# Shaping a minibinder for a DUF2299 protein

The target is a DUF2299 domain-containing protein from Thermoprotei, or possibly one domain of it. The binding site spans a helix, the face of a β-sheet and neighboring loops.

Target sequence: MSDKKEMLTSWLLDEGFEVKKLSVTPPLKITWGIDVFTPPPMRVNIKIFQPENREDRIILLLGVGISPEHMSELSKLSDKDRLKFSSKLLARVIGVCNICSAAIQPSPITPQGISVGMTIFLSEIDEGYRPRFMEKLTMLVNVFLTVVSTFNEHFPVIPKGKGKETETTTTRM

The binder has 67 residues in three helices and starts as: QLSQLELLRMLQEAAESEDPEAAAEEVQDELDELLEDGDPDNDEDADFALIMKVGIEAFKEWMEERQ

Predicted starting complex, target first:
Amino acid sequence: MSDKKEMLTSWLLDEGFEVKKLSVTPPLKITWGIDVFTPPPMRVNIKIFQPENREDRIILLLGVGISPEHMSELSKLSDKDRLKFSSKLLARVIGVCNICSAAIQPSPITPQGISVGMTIFLSEIDEGYRPRFMEKLTMLVNVFLTVVSTFNEHFPVIPKGKGKETETTTTRM
Amino acid sequence: QLSQLELLRMLQEAAESEDPEAAAEEVQDELDELLEDGDPDNDEDADFALIMKVGIEAFKEWMEERQ
């Protein structure tokens, strides 16, 4: 188990990712976890952890929270139009990552963010797995970009702002 | 992935409904059922429920930090 954590961490550092210790809040219980940040220019945060009651696997989790500007625009829509947006968003995310589980948060009628994750079984992770692991991280980065693009396409709110509107909850958008 | 596709299908139908509020409640009820009935003997359902539960808690924490 610790061999797998160390192996993944080494690969991430070699690829220029930042790796930090993942802190979790009850009731979530993990055996171990890391907070992973993609190299510049984007700083996408992906959480990687081994659930305490599921020791044969790890979960890769991406959260994207919308900007206050996007939230304001969404609140102006009818329930039907928000559901249409949520349906399009979810379909695009699944299309980019067909091995991901995803849910709009807090609900499809109030889409303020999206949680996206996938499972990797530890039995798949051997010394030759590095390319497949990086491929899965790339899928989650592509999900993030797809979410950002979908919101900006439908709600082109153009603040003259310089800050990133795109960070998860781990990264807000 | 079957549970994920089922939820997507239900969401697409809700988006075309004449009563979107009622249809959205059906989607939410199905999601809540998956979160509560995640069978530990069914790895796909259990993983879906875990990912969604962790995502919900992360989202709540993020919203609290913004306050």

Every structure and outcome here is a model's prediction, unverified by experiment. Each round changes two binder residues in the running best, initially the starting design.

## Round 1: F48→E and I51→Y

On binder helix 3, F48 rests on target S101, and I51 on target I59, S101, G117 and M118. If these changes were the only difference, would predicted binding stay the same?

No, it falls sharply, and the model finds no convincing way to dock the pair. Tyrosine may be too bulky against the sheet, or glutamate too polar.

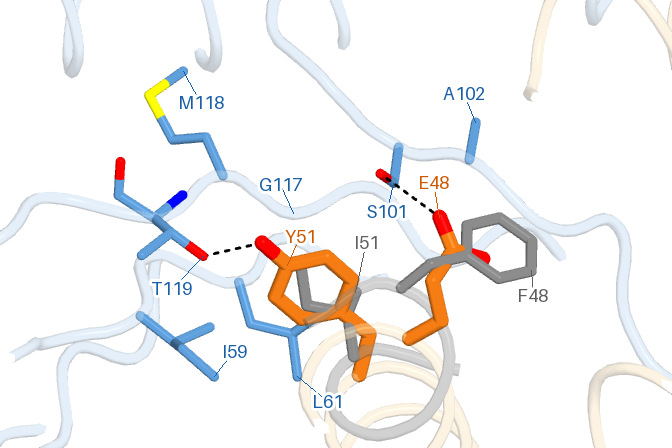
I51→Y and F48→E near target I59, S101 and G117, with old side chains gray, new ones orange and target residues blue. Throughout, dashed lines are the polar contacts of just the one model drawn; some don't hold up in repeat predictions, and the text doesn't count them.

## Round 2: E21→R and I51→V

E21, on helix 2, sits near the like charge of target D79, while I51 lies against the sheet. Are arginine and valine tolerated without losing predicted affinity?

Yes, and it improves greatly, making this the running best. R21 forms a salt bridge with target D79, despite target R82 nearby, and V51 keeps target S101 and G117. Binder E16 also pairs with target K80 and K84. Turning repulsion into attraction probably helps, though the two changes share the credit.

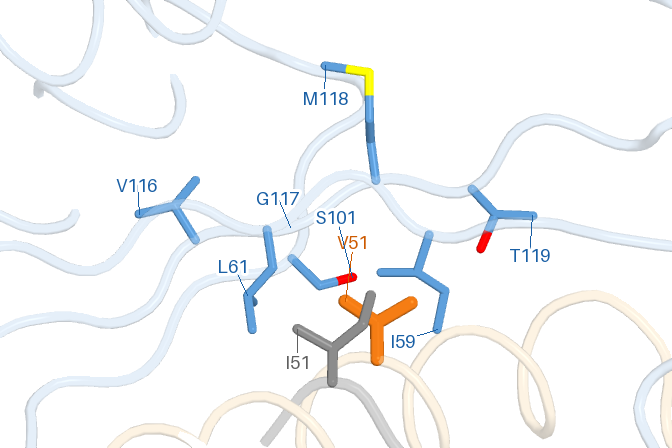
I51→V near target I59, S101 and G117.

## Round 3: L7→D and M52→F

L7, on helix 1, grazes target A102, and M52, on helix 3, lies across target S101, A102 and A103. For predicted binding, is this variant an improvement or a regression?

A large regression. D7 finds no lasting partner, and F52 shifts to target A103 and Q105. A rigid ring may follow this strand less well than flexible methionine.

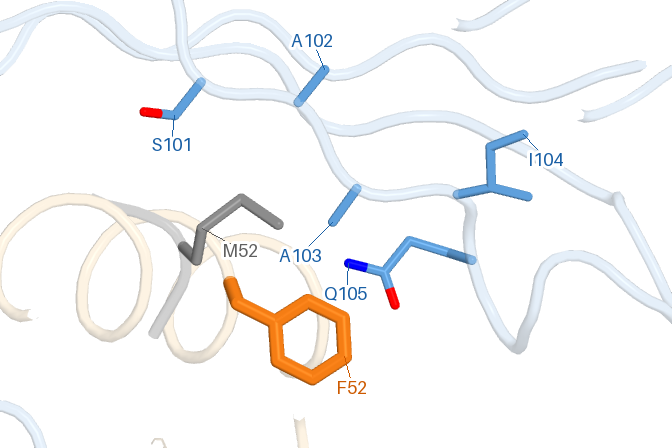
M52→F beside target S101, A102, A103 and Q105.

## Round 4: D47→Y and G55→Y

On helix 3, D47 makes a salt bridge with target R57 and a hydrogen bond to target T119. G55 skims target L61, Q105 and S115. Should two tyrosines go into affinity maturation?

No, they seem to undermine modelled binding. Y47 hydrogen-bonds to target R57, and Y55 reaches the backbone of target G117 and M118. These gains may not repay the lost charge pair, or Y55 may crowd the sheet.

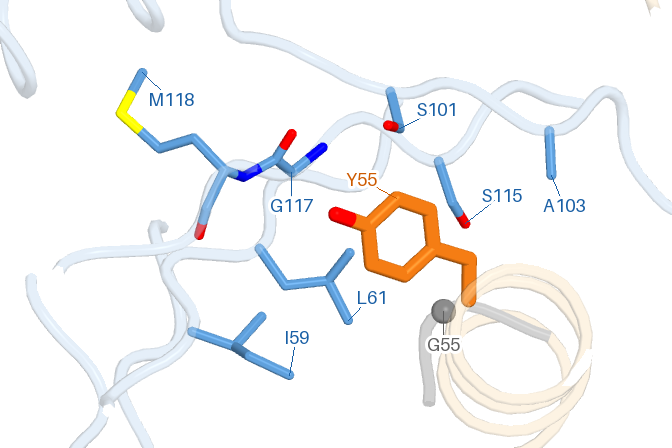
G55→Y near target L61, S115, G117 and M118.

## Round 5: Q4→I and L8→E

On helix 1, Q4 touches target I94, S101 and A102, hydrogen-bonding to the last one's backbone. L8 sits on target S87, A91 and I94. Is this variant worth pursuing?

No, it is predicted to bind far worse. I4 cannot make that bond, and although E8 bonds to target S87, it brings a charge beside nonpolar target L90 and A91. Both are plausible costs.

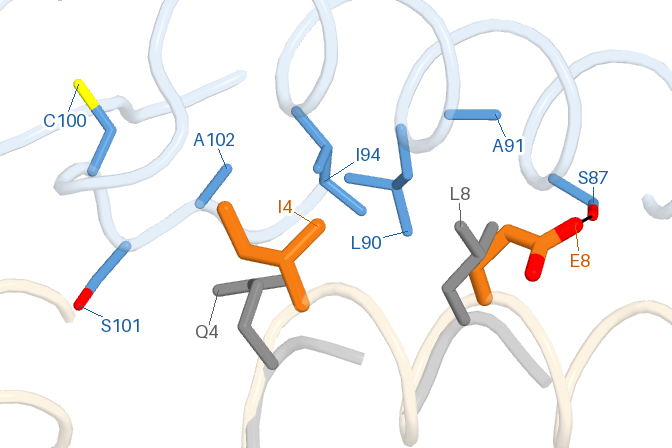
Q4→I and L8→E near target S87, L90, I94 and A102.

## Round 6: P20→D and M63→S

P20, on helix 2, leans on target K80, and M63, on helix 3, brushes target Q112. With only these changes, would predicted binding hold steady?

No, it drops steeply, and no reliable complex emerges. Contacts cannot explain this, though proline may help shape the start of its helix.

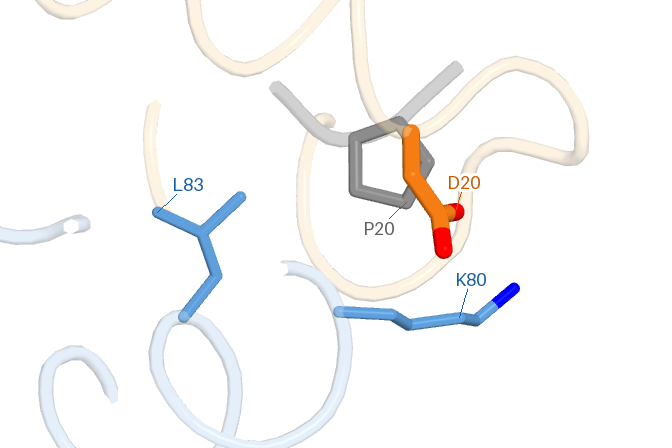
P20→D near target K80 and L83.

## Round 7: M52→F and M63→F

M52 spans target S101 to A103, while M63 hardly reaches target Q112. Are two phenylalanines tolerated without losing predicted affinity?

No, affinity is lost. F52 keeps only target A103, and F63 stays peripheral. As in round 3, position 52 gives up target S101 and A102, making it the likelier cause.

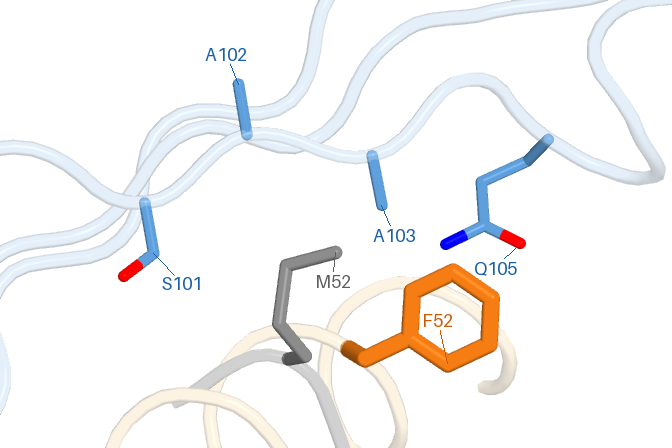
M52→F near target S101, A102 and A103.

## Round 8: V54→I and F59→Y

On helix 3, V54 meets target L28, F49 and I59, and F59 meets target Q105 and G113. Does this pair advance predicted binding or set it back?

It sets it back. I54 loses target I59, and Y59 trades target G113 for P106 and a hydrogen bond to Q112. Both additions may disturb a close fit.

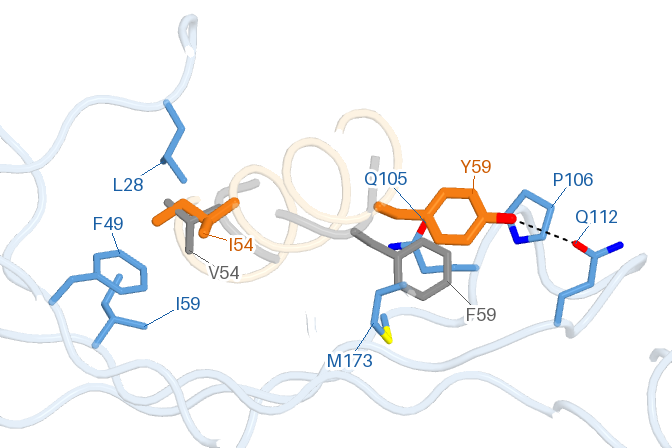
F59→Y and V54→I near target L28, F49, Q105 and Q112.

## Round 9: Q4→E and Q28→T

Q4 bonds to the backbone of target A102, and Q28, on helix 2, skims the target's P106–P108 loop. Do these changes belong in affinity maturation?

No, they badly undermine modelled binding. E4 keeps the backbone bond, and T28 just grazes target P108. These small shifts hardly explain the drop, though a charge beside target I94 may be costly.

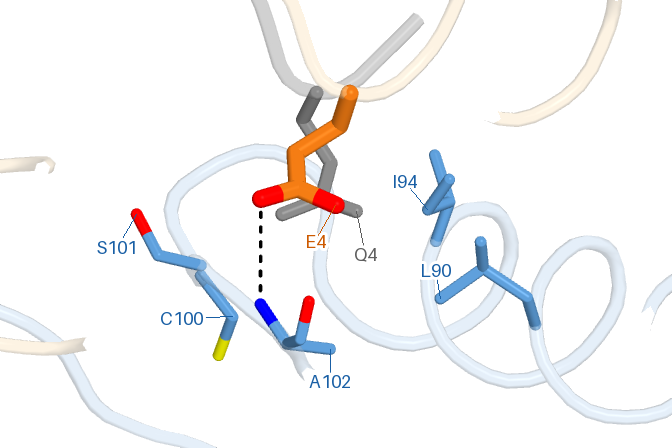
Q4→E near target I94, S101 and A102.

## Round 10: L50→W and W62→A

On helix 3, L50 contacts target R54 and I59, and W62 contacts target G65 and R172. Is this exchange of bulk worth pursuing?

No, it is expected to bind worse. W50 reaches target L28, F49 and P51, but A62 loses target G65. Binder V54 also leaves target I59, so the new ring may displace its neighbor.

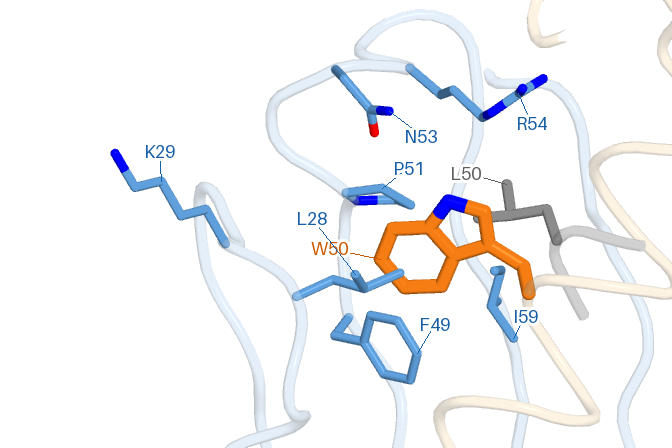
L50→W near target L28, F49, P51 and I59.

## Round 11: Q12→K and V54→I

Q12, on helix 1, lightly touches target S87 and A91, while V54 sits among target L28, F49 and I59. Would these changes leave predicted binding the same?

No, it decreases. K12 remains marginal, and I54 gains target P51 but again loses I59. Isoleucine's shape may suit this patch poorly.

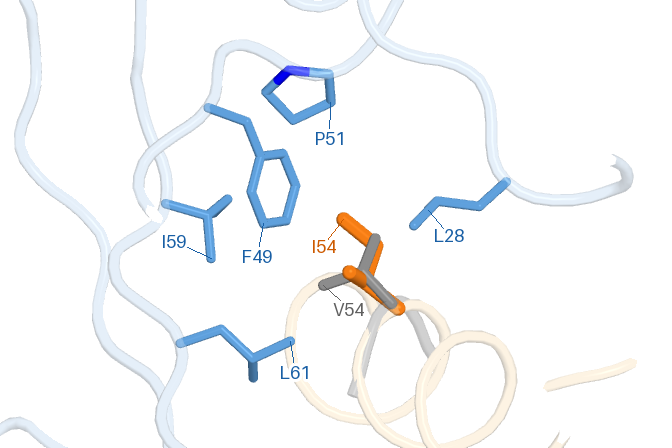
V54→I near target L28, F49, P51 and I59.

## Round 12: L11→I and V54→Y

L11, on helix 1, rests on target P108, and V54 on target L28, F49 and I59. Does predicted affinity survive these changes?

Yes, it even improves, and this becomes the running best. I11 adds target S87. Y54 gives up target I59 but lies against L28, K29, F49 and P51, hydrogen-bonding to K29's backbone. Its length and hydroxyl probably supply what isoleucine could not, though I11 may contribute too.

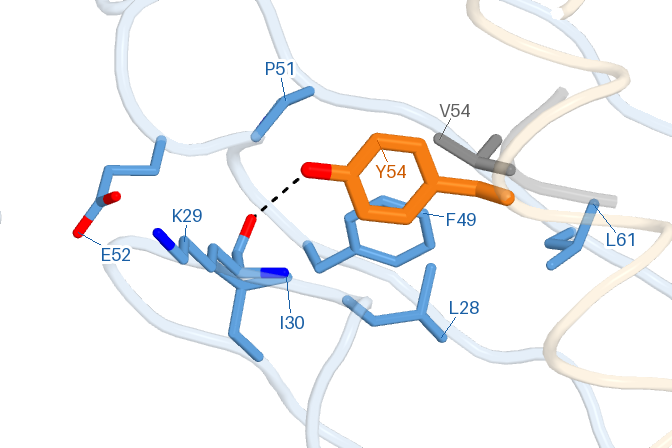
V54→Y near target L28, K29, F49 and P51.

## Round 13: A58→M and F59→M

On helix 3, A58 grazes target L28, L61 and M173, and F59 covers target G65, Q105 and G113. Are two methionines an improvement or a regression?

Neither, as predicted binding is on par. M58 reaches target L28 and F49, and M59 meets target G63, Q105, G113 and I114. One nonpolar fit apparently substitutes for another, and the running best stays.

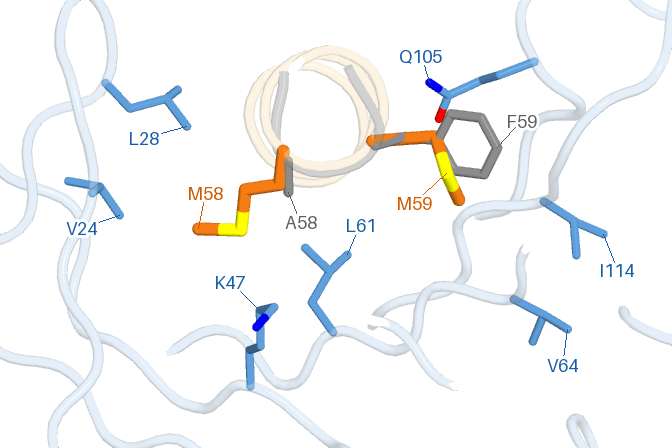
F59→M and A58→M near target L28, Q105 and I114.

## Round 14: E61→H and M63→F

Late in helix 3, E61 barely reaches target T25, and M63 brushes target Q112. Should this pair go into affinity maturation?

It is optional, since modelled binding seems unaffected, and it is left out. H61 settles on target T25 and M173, and F63 on target Q112. Such edge contacts probably count for little, which also strengthens the case against M52→F in round 7.

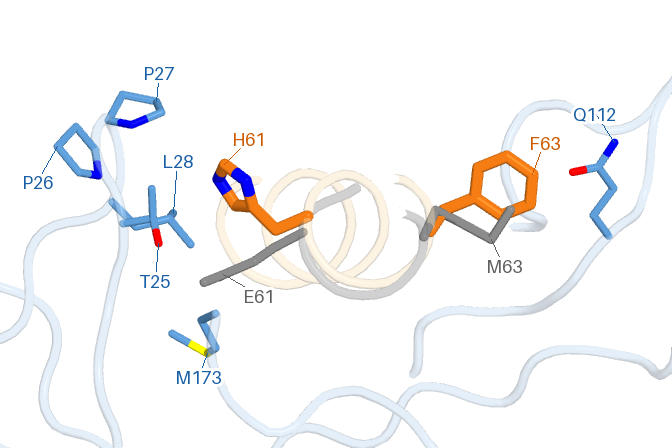
E61→H and M63→F near target T25, Q112 and M173.

## Round 15: F59→M and E61→H

F59 lies on target G65, Q105 and G113, with E61 at the fringe of target T25. Is this combination worth pursuing?

Not for binding, which is predicted to stay about level, so the running best stands. M59 repeats its round 13 contacts, and H61 rests on target T25. Position 59 apparently does not need a ring.

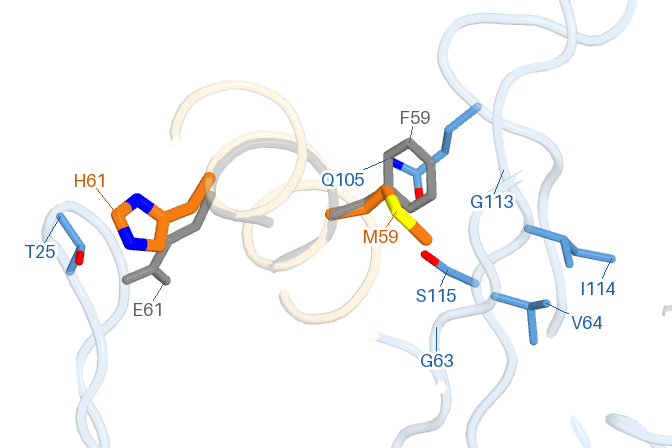
F59→M and E61→H near target T25, Q105 and G113.

## Round 16: I11→F and V51→S

I11 touches target S87 and P108, and V51 touches target I59, S101 and G117. If only these changed, would predicted binding remain the same?

No, it declines. F11 keeps only target P108, and S51 exchanges its packing for a hydrogen bond to target S101. That bond is probably poor compensation for lost nonpolar contact.

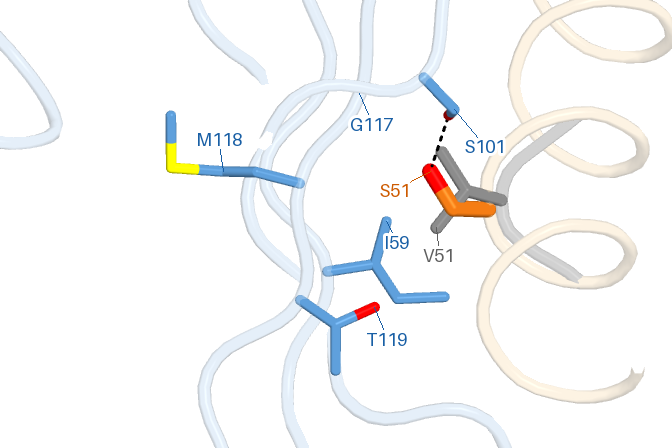
V51→S near target I59, S101 and G117.

## Round 17: R21→E and Y54→I

R21 pairs with target D79, and Y54 bonds to target K29's backbone. Are glutamate and isoleucine tolerated without losing predicted affinity?

No, the loss is large. E21 again faces the like charge of target D79, and I54 keeps only target L28 and F49. The result fits a role for both lost interactions without separating them.

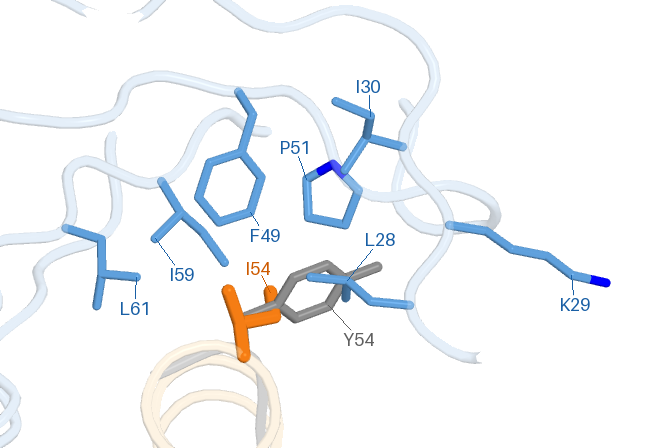
Y54→I near target L28, K29, F49 and P51.

## The final design

The overall best comes from round 12 and carries L11→I, E21→R, I51→V and V54→Y. It is predicted to bind far better than the start, with a confidently modelled interface.

Final sequence: QLSQLELLRMIQEAAESEDPRAAAEEVQDELDELLEDGDPDNDEDADFALVMKYGIEAFKEWMEERQ

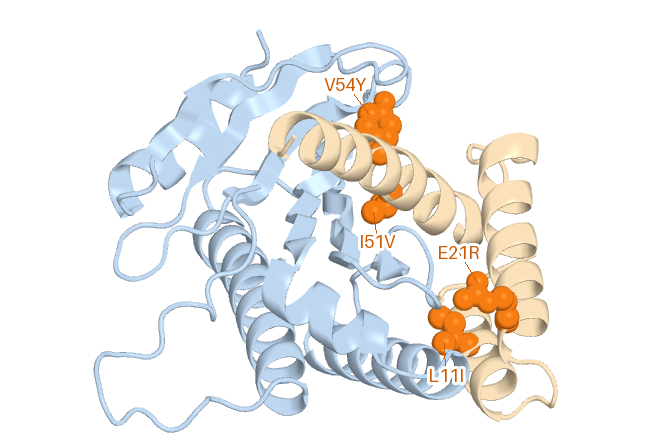
The final complex, with the target pale blue, the binder pale orange and side chains that differ from the start as orange spheres.

## What this target wants

Because changes came in pairs, each preference is an inference. Along the target's helix, the predictions favor neutral Q4, nonpolar L8 and I11, and P20 on the binder. They also favor complementary charges, with binder R21 facing target D79, E16 facing K80 and K84, and D47 facing R57.

Against the sheet, they favor a small nonpolar side chain at binder position 51, flexible methionine at 52, and a tyrosine at 54 that reaches the target's backbone. L50, G55 and W62 look worth keeping, while position 59 accepts phenylalanine or methionine, and 58, 61 and 63 show some freedom.

The predictions argue against acids at binder positions 4, 7, 8, 20, 21 and 48, rings at 51, 52 and 55, serine at 51 and isoleucine at 54. Extra contacts alone do not reliably improve predicted binding.